# A helical minibinder against a DUF2147 protein

## The target and its site

Our target was a DUF2147 domain-containing protein from Pseudomonadota, possibly just one domain of the full protein.

Target sequence: MTSLPSRLCAVACAAGLALPAFAQSMSPVGAWNTIDDETKKVKSMVRITEKDGVLSGTVEKIVDPAKQDSKCDECAGDDPRKGKPVIGMTILTDLKKESDTVWSGGKILDPNNGKSYNAKVTVIDGGRKLEMRGSILFIGRTQTWVRAE

We began with a helical minibinder of 94 residues.

Starting sequence: SNIFDELFDLLDDLEDAVDKGEAGEKKKKEFKQEIREFRMAVRLAKKLVGDDKKVQKELKKAYDKMKKEKDPKKKKKLFWDLQEKVAEIVKENQ

Folding the sequences together gives this model.
Amino acid sequence: MTSLPSRLCAVACAAGLALPAFAQSMSPVGAWNTIDDETKKVKSMVRITEKDGVLSGTVEKIVDPAKQDSKCDECAGDDPRKGKPVIGMTILTDLKKESDTVWSGGKILDPNNGKSYNAKVTVIDGGRKLEMRGSILFIGRTQTWVRAE
Amino acid sequence: SNIFDELFDLLDDLEDAVDKGEAGEKKKKEFKQEIREFRMAVRLAKKLVGDDKKVQKELKKAYDKMKKEKDPKKKKKLFWDLQEKVAEIVKENQ
């Protein structure tokens, strides 16, 4: 019983348990509601996950009942996602941490037009929101996503 | 006239309209930055493919569609589509 609580506490607080909990709170990892810029309503839910320091995002839900069977028909012919269902599709890839709040260097697919954009994510509002910037060259737009649970 | 010259004229007109408009100073700065970025993309596209008749025809089609649109919401989307098209041209020809 030699300092097990203090060794586990020190490791957990400094490197283990505290760090993963803080990283998830300010991390893009988790479920996000995407917001339609014009209507300000939730369009979909995207789940961001991490593997080996690289983030990816998959469409879990689409709000519009008429679009539940949507497919990426406009995806490029050599894109393996062409003609595949949008629900379950990985649309965000290759994000890597740039700073405490920024992940960049990724790609995001808009399955409605089949276009891929350079992706940069900034976590804001204490981890409750993120800014998703999609761009081609230096021309782009930023959307705000809201954490869904 | 050349579509790139029409695009530069459009950008000049937009910048003048922003300067004379009633939007707040923060919104004016944001739109001016968008105009500067788009102007740079147009410059690069002209340098890379300025003599390409196919590219000019594609840009002219997108420009005319945006210019004809009367609904402000649809016109804004067409302006974004035009910006993306120019950026794609630059990316594909660098």

The site centred on a nonpolar stretch of the target, Ile136, Leu137, Phe138 and Ile139, running from a strand through a loop into another strand. Nearby lay the target's Lys115, Tyr117 and Arg141. Binder helix 2 met Phe138 and Ile139, while helix 4 reached from Arg141 to Leu137.

Every structure here, and every gain or loss, was computed rather than measured. A script chose the mutations, and each variant was compared with its parent, the best design up to that point. Mutated positions always belong to the binder.

## Around the nonpolar loop

The Phe38Leu + Glu88Ala mutations severely compromised predicted affinity. In helix 2, Phe38 had only grazed the target's Ile139. In helix 4, Glu88 had formed a salt bridge with the target's Lys115 and rested against Ile136. Alanine cannot make that bridge, which may have mattered, but the variant had no reliable placement to inspect.

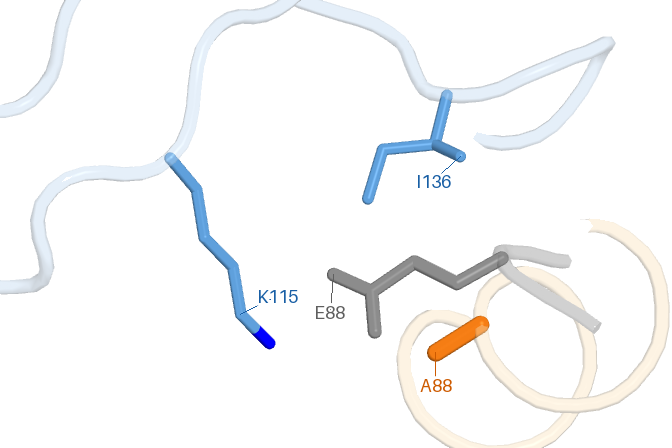
Glu88Ala near target Lys115 and Ile136, with the old side chain gray, the new one orange and target residues blue. Throughout, dashed lines are the polar contacts of just the one model drawn; the text goes by what most predictions agree on, which may be fewer bonds.

Grafting Phe38His + Lys91Arg onto the same parent greatly loosened its modelled grip. Histidine made position 38 more polar, while arginine preserved a positive charge in helix 4 close to the target's Lys107. Again, no convincing complex emerged. Both variants so far had replaced Phe38, so it may have supported the binder's own fold, though that is an inference.

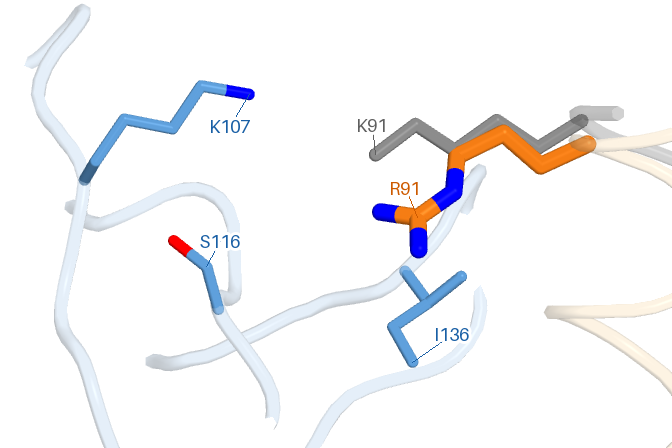
Lys91Arg with target Lys107, Ser116 and Ile136.

For Ala41Val + Gln83Leu, the prediction was a large setback. Ala41, in helix 2, had nestled against the target's Phe138 and Ile139, and Gln83, in helix 4, had brushed Ile139. Nonpolar replacements might seem suitable here, but the binding mode became uncertain. Perhaps branched valine needed more room than alanine's niche allowed.

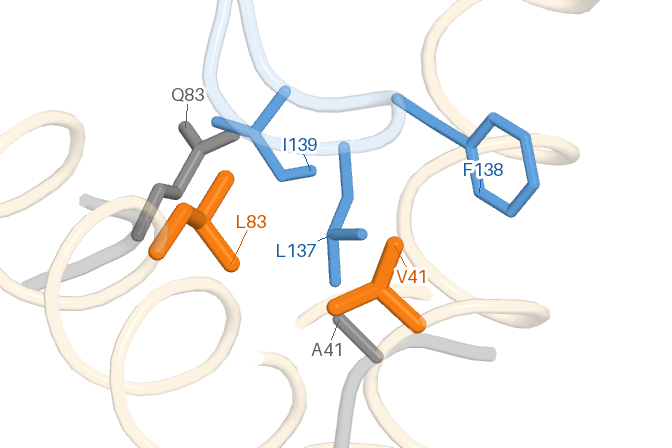
Ala41Val + Gln83Leu with target Leu137, Phe138 and Ile139.

The Glu37Tyr + Trp80Phe mutations sharply reduced computed affinity. Glu37, in helix 2, had leaned on the target's Phe138, and Trp80, in helix 4, had covered Gly140 and Arg141. The variant traded an acid for a ring and shrank a broad aromatic surface. With no trustworthy arrangement of the chains, neither change could be singled out.

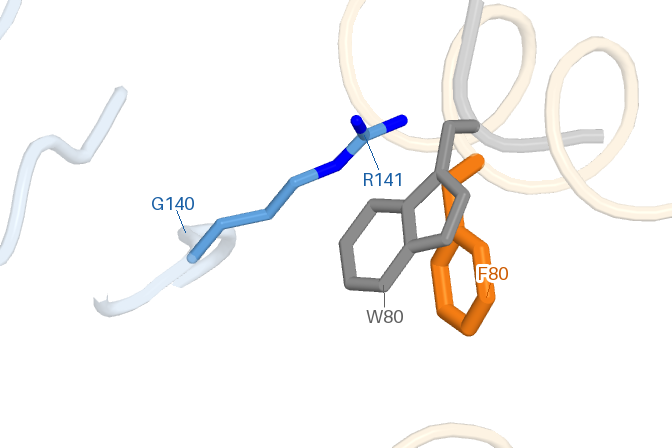
Trp80Phe, laid onto the parent's pose, with target Gly140 and Arg141.

Adding Glu37Phe + Val90Phe left the predicted grip far weaker. These mutations put bulky rings where Glu37 had met the target's Phe138 and where Val90, in helix 4, had met Leu137. Crowding is plausible, although the variant could not be placed reliably enough to check.

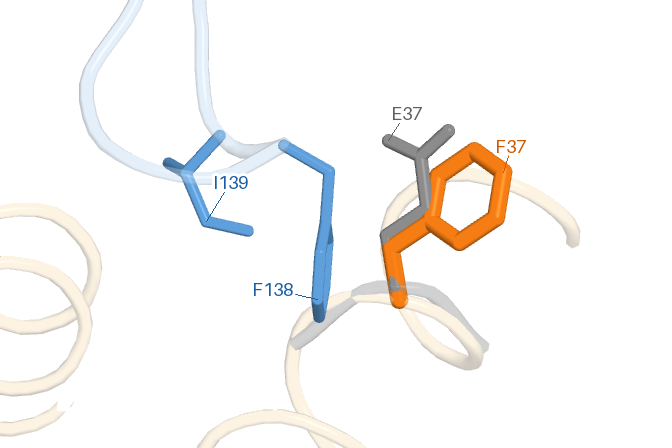
Glu37Phe, laid onto the parent's pose, with target Phe138 and Ile139.

## Helix 4 and its neighbours

Gln83His + Glu84Ser came out as a major computed setback. Glu84 had lain against the target's Tyr117 and hydrogen-bonded to it. Serine offered less surface there, and histidine put a rigid ring near the target's Ile139. No dependable complex was found, so the cause stayed open.

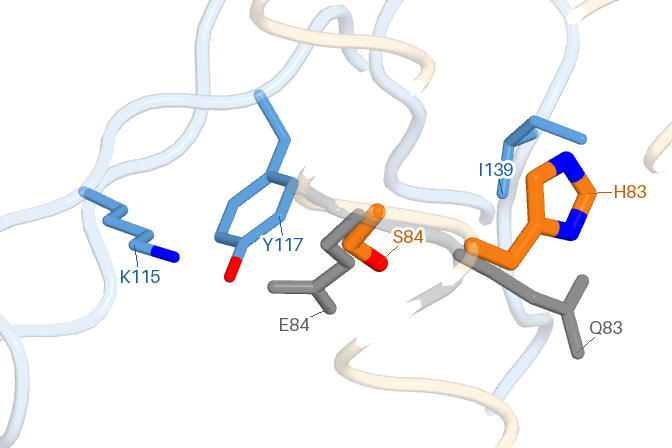
Gln83His + Glu84Ser, laid onto the parent's pose, with target Lys115, Tyr117 and Ile139.

The Lys73Tyr + Glu84Val mutations boosted predicted affinity. Lys73, in helix 4, had made no lasting contact, whereas tyrosine lay against the target's Asp37 and Glu38. Val84 gave up the hydrogen bond but touched the target's Lys115, Tyr117 and Ile136. A lysine's hydrocarbon stem, an aromatic ring and an isoleucine make plausible company for valine. Elsewhere, binder Glu37 reached Ile139, Ala87 reached Leu137, and Lys91 reached Ile136. The credit belonged to the pair, and this variant became the parent.

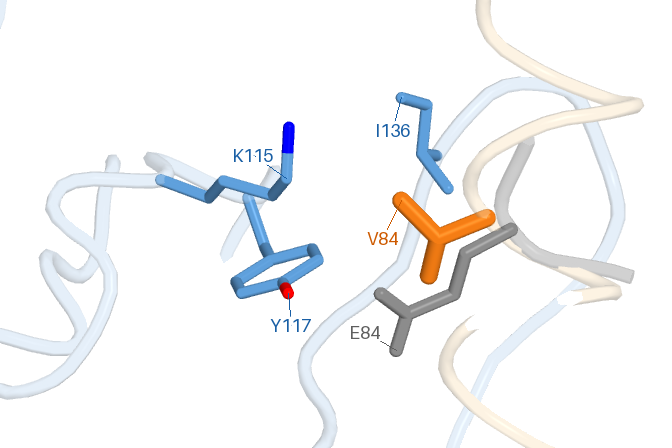
Glu84Val with target Lys115, Tyr117 and Ile136.

Grafting Met40Arg + Lys77Glu onto that parent improved its modelled grip. In helix 2, arginine kept methionine's contact with the target's Phe138, as a long side chain can. In helix 4, Lys77 had lacked a regular partner, but glutamate formed a salt bridge with the target's Arg141. That bridge is the likelier explanation, although the mutations were not separated. Both were carried forward.

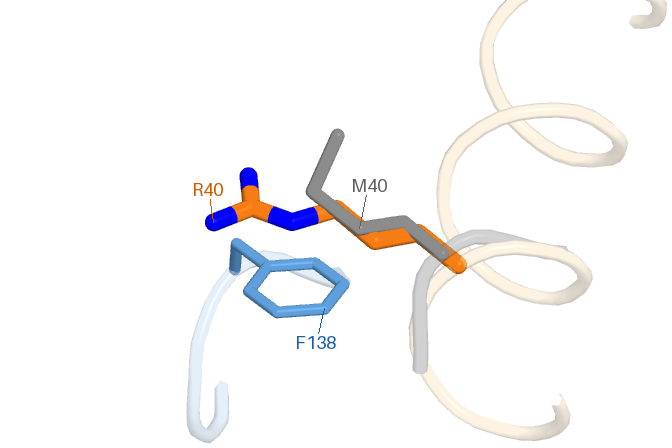
Met40Arg with target Phe138.

For Glu34Gln + Lys76Tyr, the computed result was an improvement. Glu34, in helix 2, had been free of steady contacts, and glutamine only skimmed the target's Gly140 and Arg141. In helix 4, Tyr76 surrendered lysine's salt bridge to the target's Asp37 for a glancing contact with Arg141. These contacts do not explain the gain. The variant became the new parent.

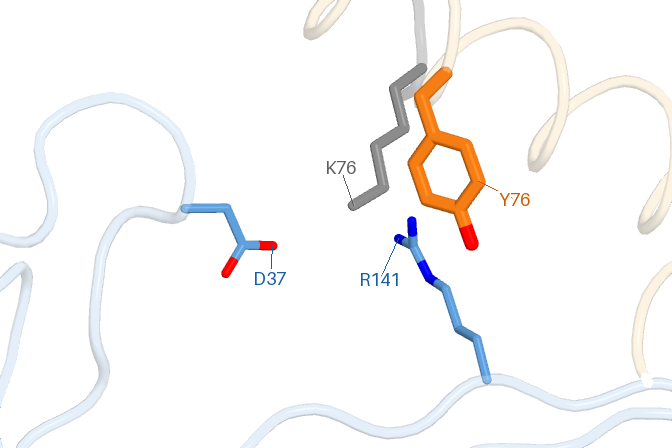
Lys76Tyr with target Asp37 and Arg141.

The Asp71Glu + Val84Ser mutations compromised predicted affinity. Binder loop position 71 stayed acidic and close to the target's like-charged Glu38. Ser84 still touched the target's Lys115 and Tyr117, and hydrogen-bonded to the latter, but lost Ile136. Binder Asp81 gained a hydrogen bond to the target's Asn113, while binder Lys85 came near the positive Lys115. The added hydrogen bonds apparently did not offset lost nonpolar contact and possible repulsion.

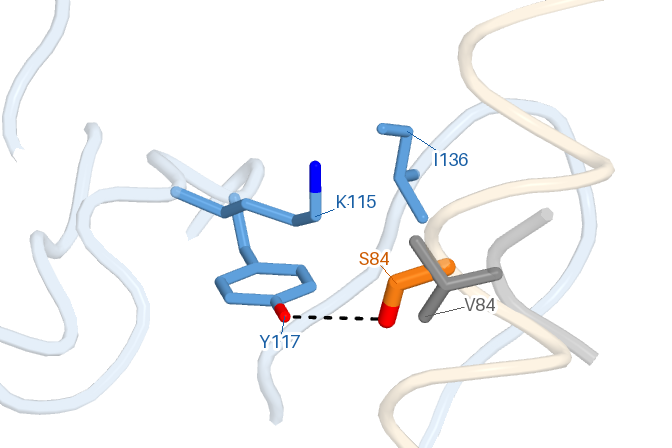
Val84Ser with target Lys115, Tyr117 and Ile136.

## The surroundings of target Arg133 and Arg141

Introducing Glu37Gln + Glu77Lys loosened the parent's modelled grip. By now, binder Glu37 formed a salt bridge with the target's Arg133, touched Phe138 and Ile139, and hydrogen-bonded to the Gly140 backbone. Glutamine kept only Phe138, hydrogen-bonding to that residue's backbone instead. Lys77 lost the bridge to Arg141, and the one between binder Lys26 and target Glu131 also disappeared. Weaker charge pairing probably accounts for the decline.

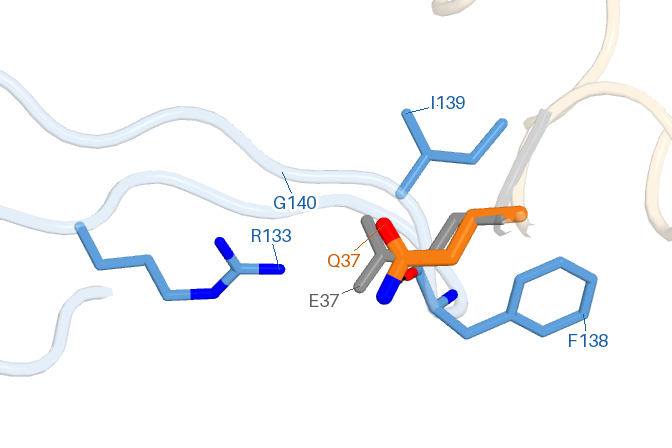
Glu37Gln with target Arg133, Phe138, Ile139 and Gly140.

Glu77Lys + Asp81Trp amounted to a predicted setback. Once more, position 77 lost its bridge to the target's Arg141. Tryptophan, for all its size, only grazed the target's Asn113 from helix 4, just as aspartate had. This strengthened the case for an acid at 77, without isolating it.

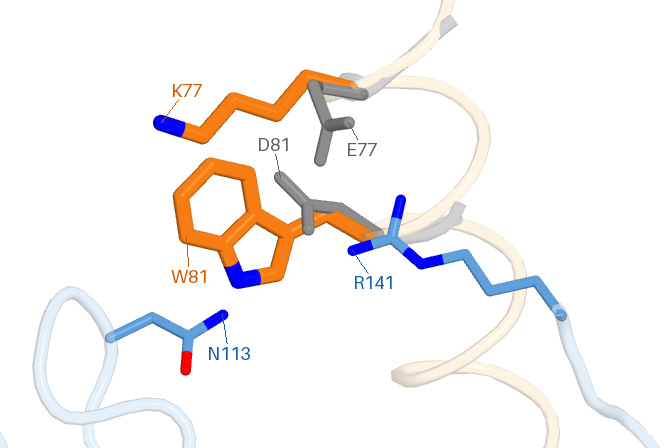
Glu77Lys + Asp81Trp with target Asn113 and Arg141.

The Trp80Phe + Val84Glu mutations lowered computed affinity. Trp80 now spanned the target's Tyr117, Ile139, Gly140 and Arg141, and the smaller ring lost Tyr117. Glu84 looked well connected, bridging to Lys115, hydrogen-bonding to Tyr117 and still touching Ile136. Binder Ala87 and Glu88 also gained contact with Ile139 and Ile136, respectively. However, binder Glu37 lost Arg133 and Ile139, and Lys26 lost Glu131. Gains along helix 4 seem to have come at the expense of helix 2.

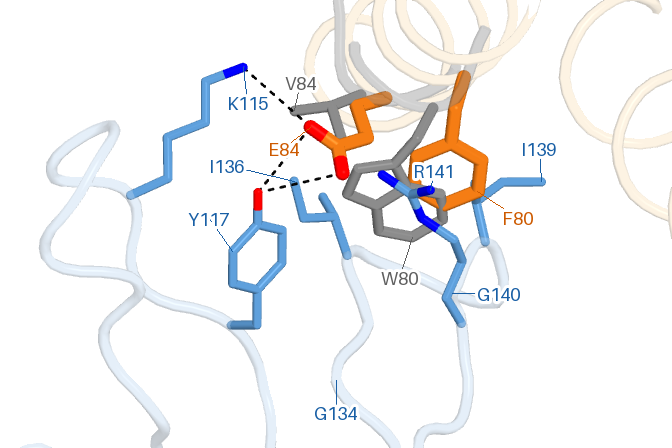
Trp80Phe + Val84Glu with target Lys115, Tyr117, Gly134, Ile136, Ile139, Gly140 and Arg141.

Grafting Glu37His + Ala41Lys onto the parent drastically weakened its predicted grip, leaving no credible docked structure. Histidine removed the acid facing the target's Arg133, and lysine put a long, charged chain into alanine's niche beside Phe138 and Ile139. Like the earlier valine, it may simply have been too large.

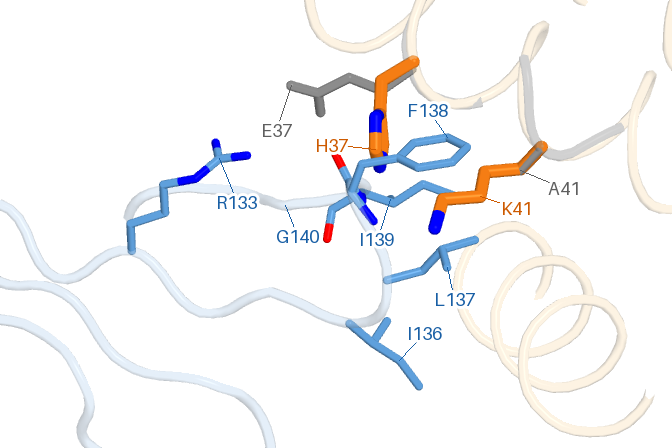
Glu37His + Ala41Lys, laid onto the parent's pose, with target Arg133 and Ile136 through Gly140.

For Glu37Phe + Tyr73His, the modelled result was a setback. Phe37 touched the target's Phe138 but gave up Arg133, Ile139 and the Gly140 hydrogen bond. His73 retained the target's Glu38 but lost Asp37. Binder Ala87 picked up Ile139, apparently too little to compensate.

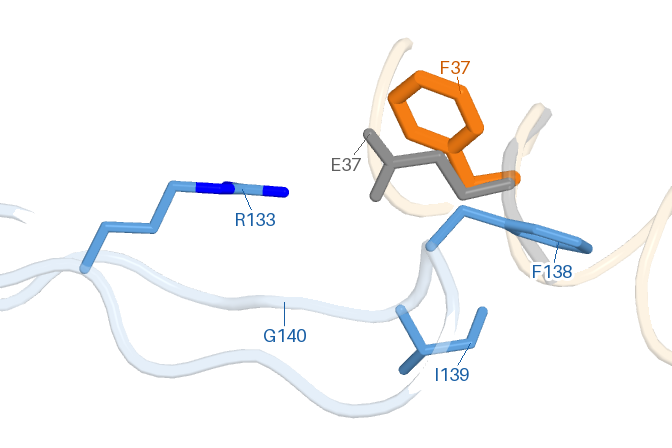
Glu37Phe with target Arg133, Phe138, Ile139 and Gly140.

The Trp80Asn + Glu88Met mutations severely compromised predicted affinity. Asparagine reduced tryptophan's broad footprint to a light touch on the target's Arg141, while Met88 exchanged the Lys115 bridge for contact with Ile136. The binder shifted, its Glu37 losing Arg133 and Ile139 and its Lys26 losing Glu131. Similar losses had accompanied Phe80, suggesting that tryptophan helped seat both helices.

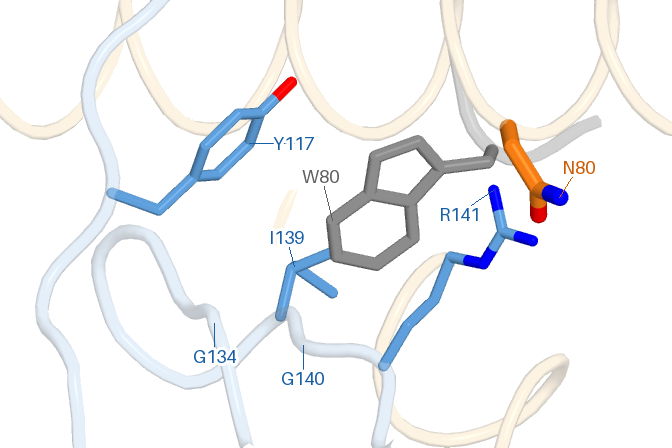
Trp80Asn with target Tyr117, Gly134, Ile139, Gly140 and Arg141.

## The whole interface

The best design overall carried Glu34Gln + Met40Arg + Lys73Tyr + Lys76Tyr + Lys77Glu + Glu84Val. It was predicted to bind far better than the starting design, with a confidently modelled interface.

Final sequence: SNIFDELFDLLDDLEDAVDKGEAGEKKKKEFKQQIREFRRAVRLAKKLVGDDKKVQKELKKAYDKMKKEKDPYKKYELFWDLQVKVAEIVKENQ

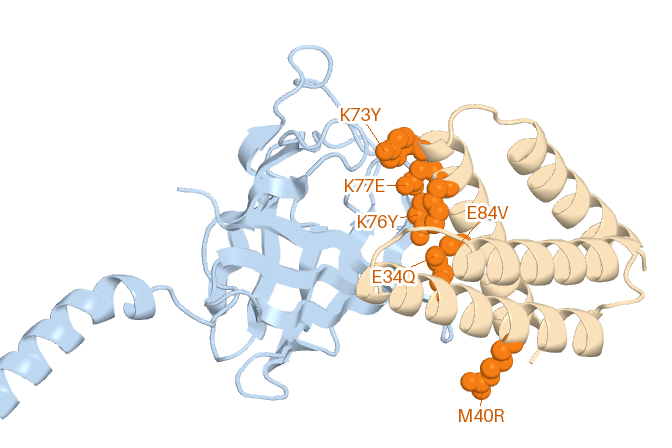
The final complex, with the target pale blue, the binder pale orange and side chains that differ from the start as orange spheres.

So what did this target want? Because mutations came in pairs, preferences at single positions remain inferences. The predictions favored a close fit around its nonpolar loop: binder Arg40, a small Ala41 and Leu44 against Phe138, with Ala87, Val90 and Lys91 along Ile136 and Leu137. They favored a broad tryptophan at 80, a compact nonpolar valine at 84, and tyrosine at 73 against the target's acidic loop.

Around that core, they favored complementary charges: binder Glu37, Glu77 and Glu88 facing target Arg133, Arg141 and Lys115, and binder Lys26 facing target Glu131. They disfavored variants that removed those binder acids, replaced Phe38, enlarged Ala41, shrank Trp80 or put a polar side chain in place of Val84.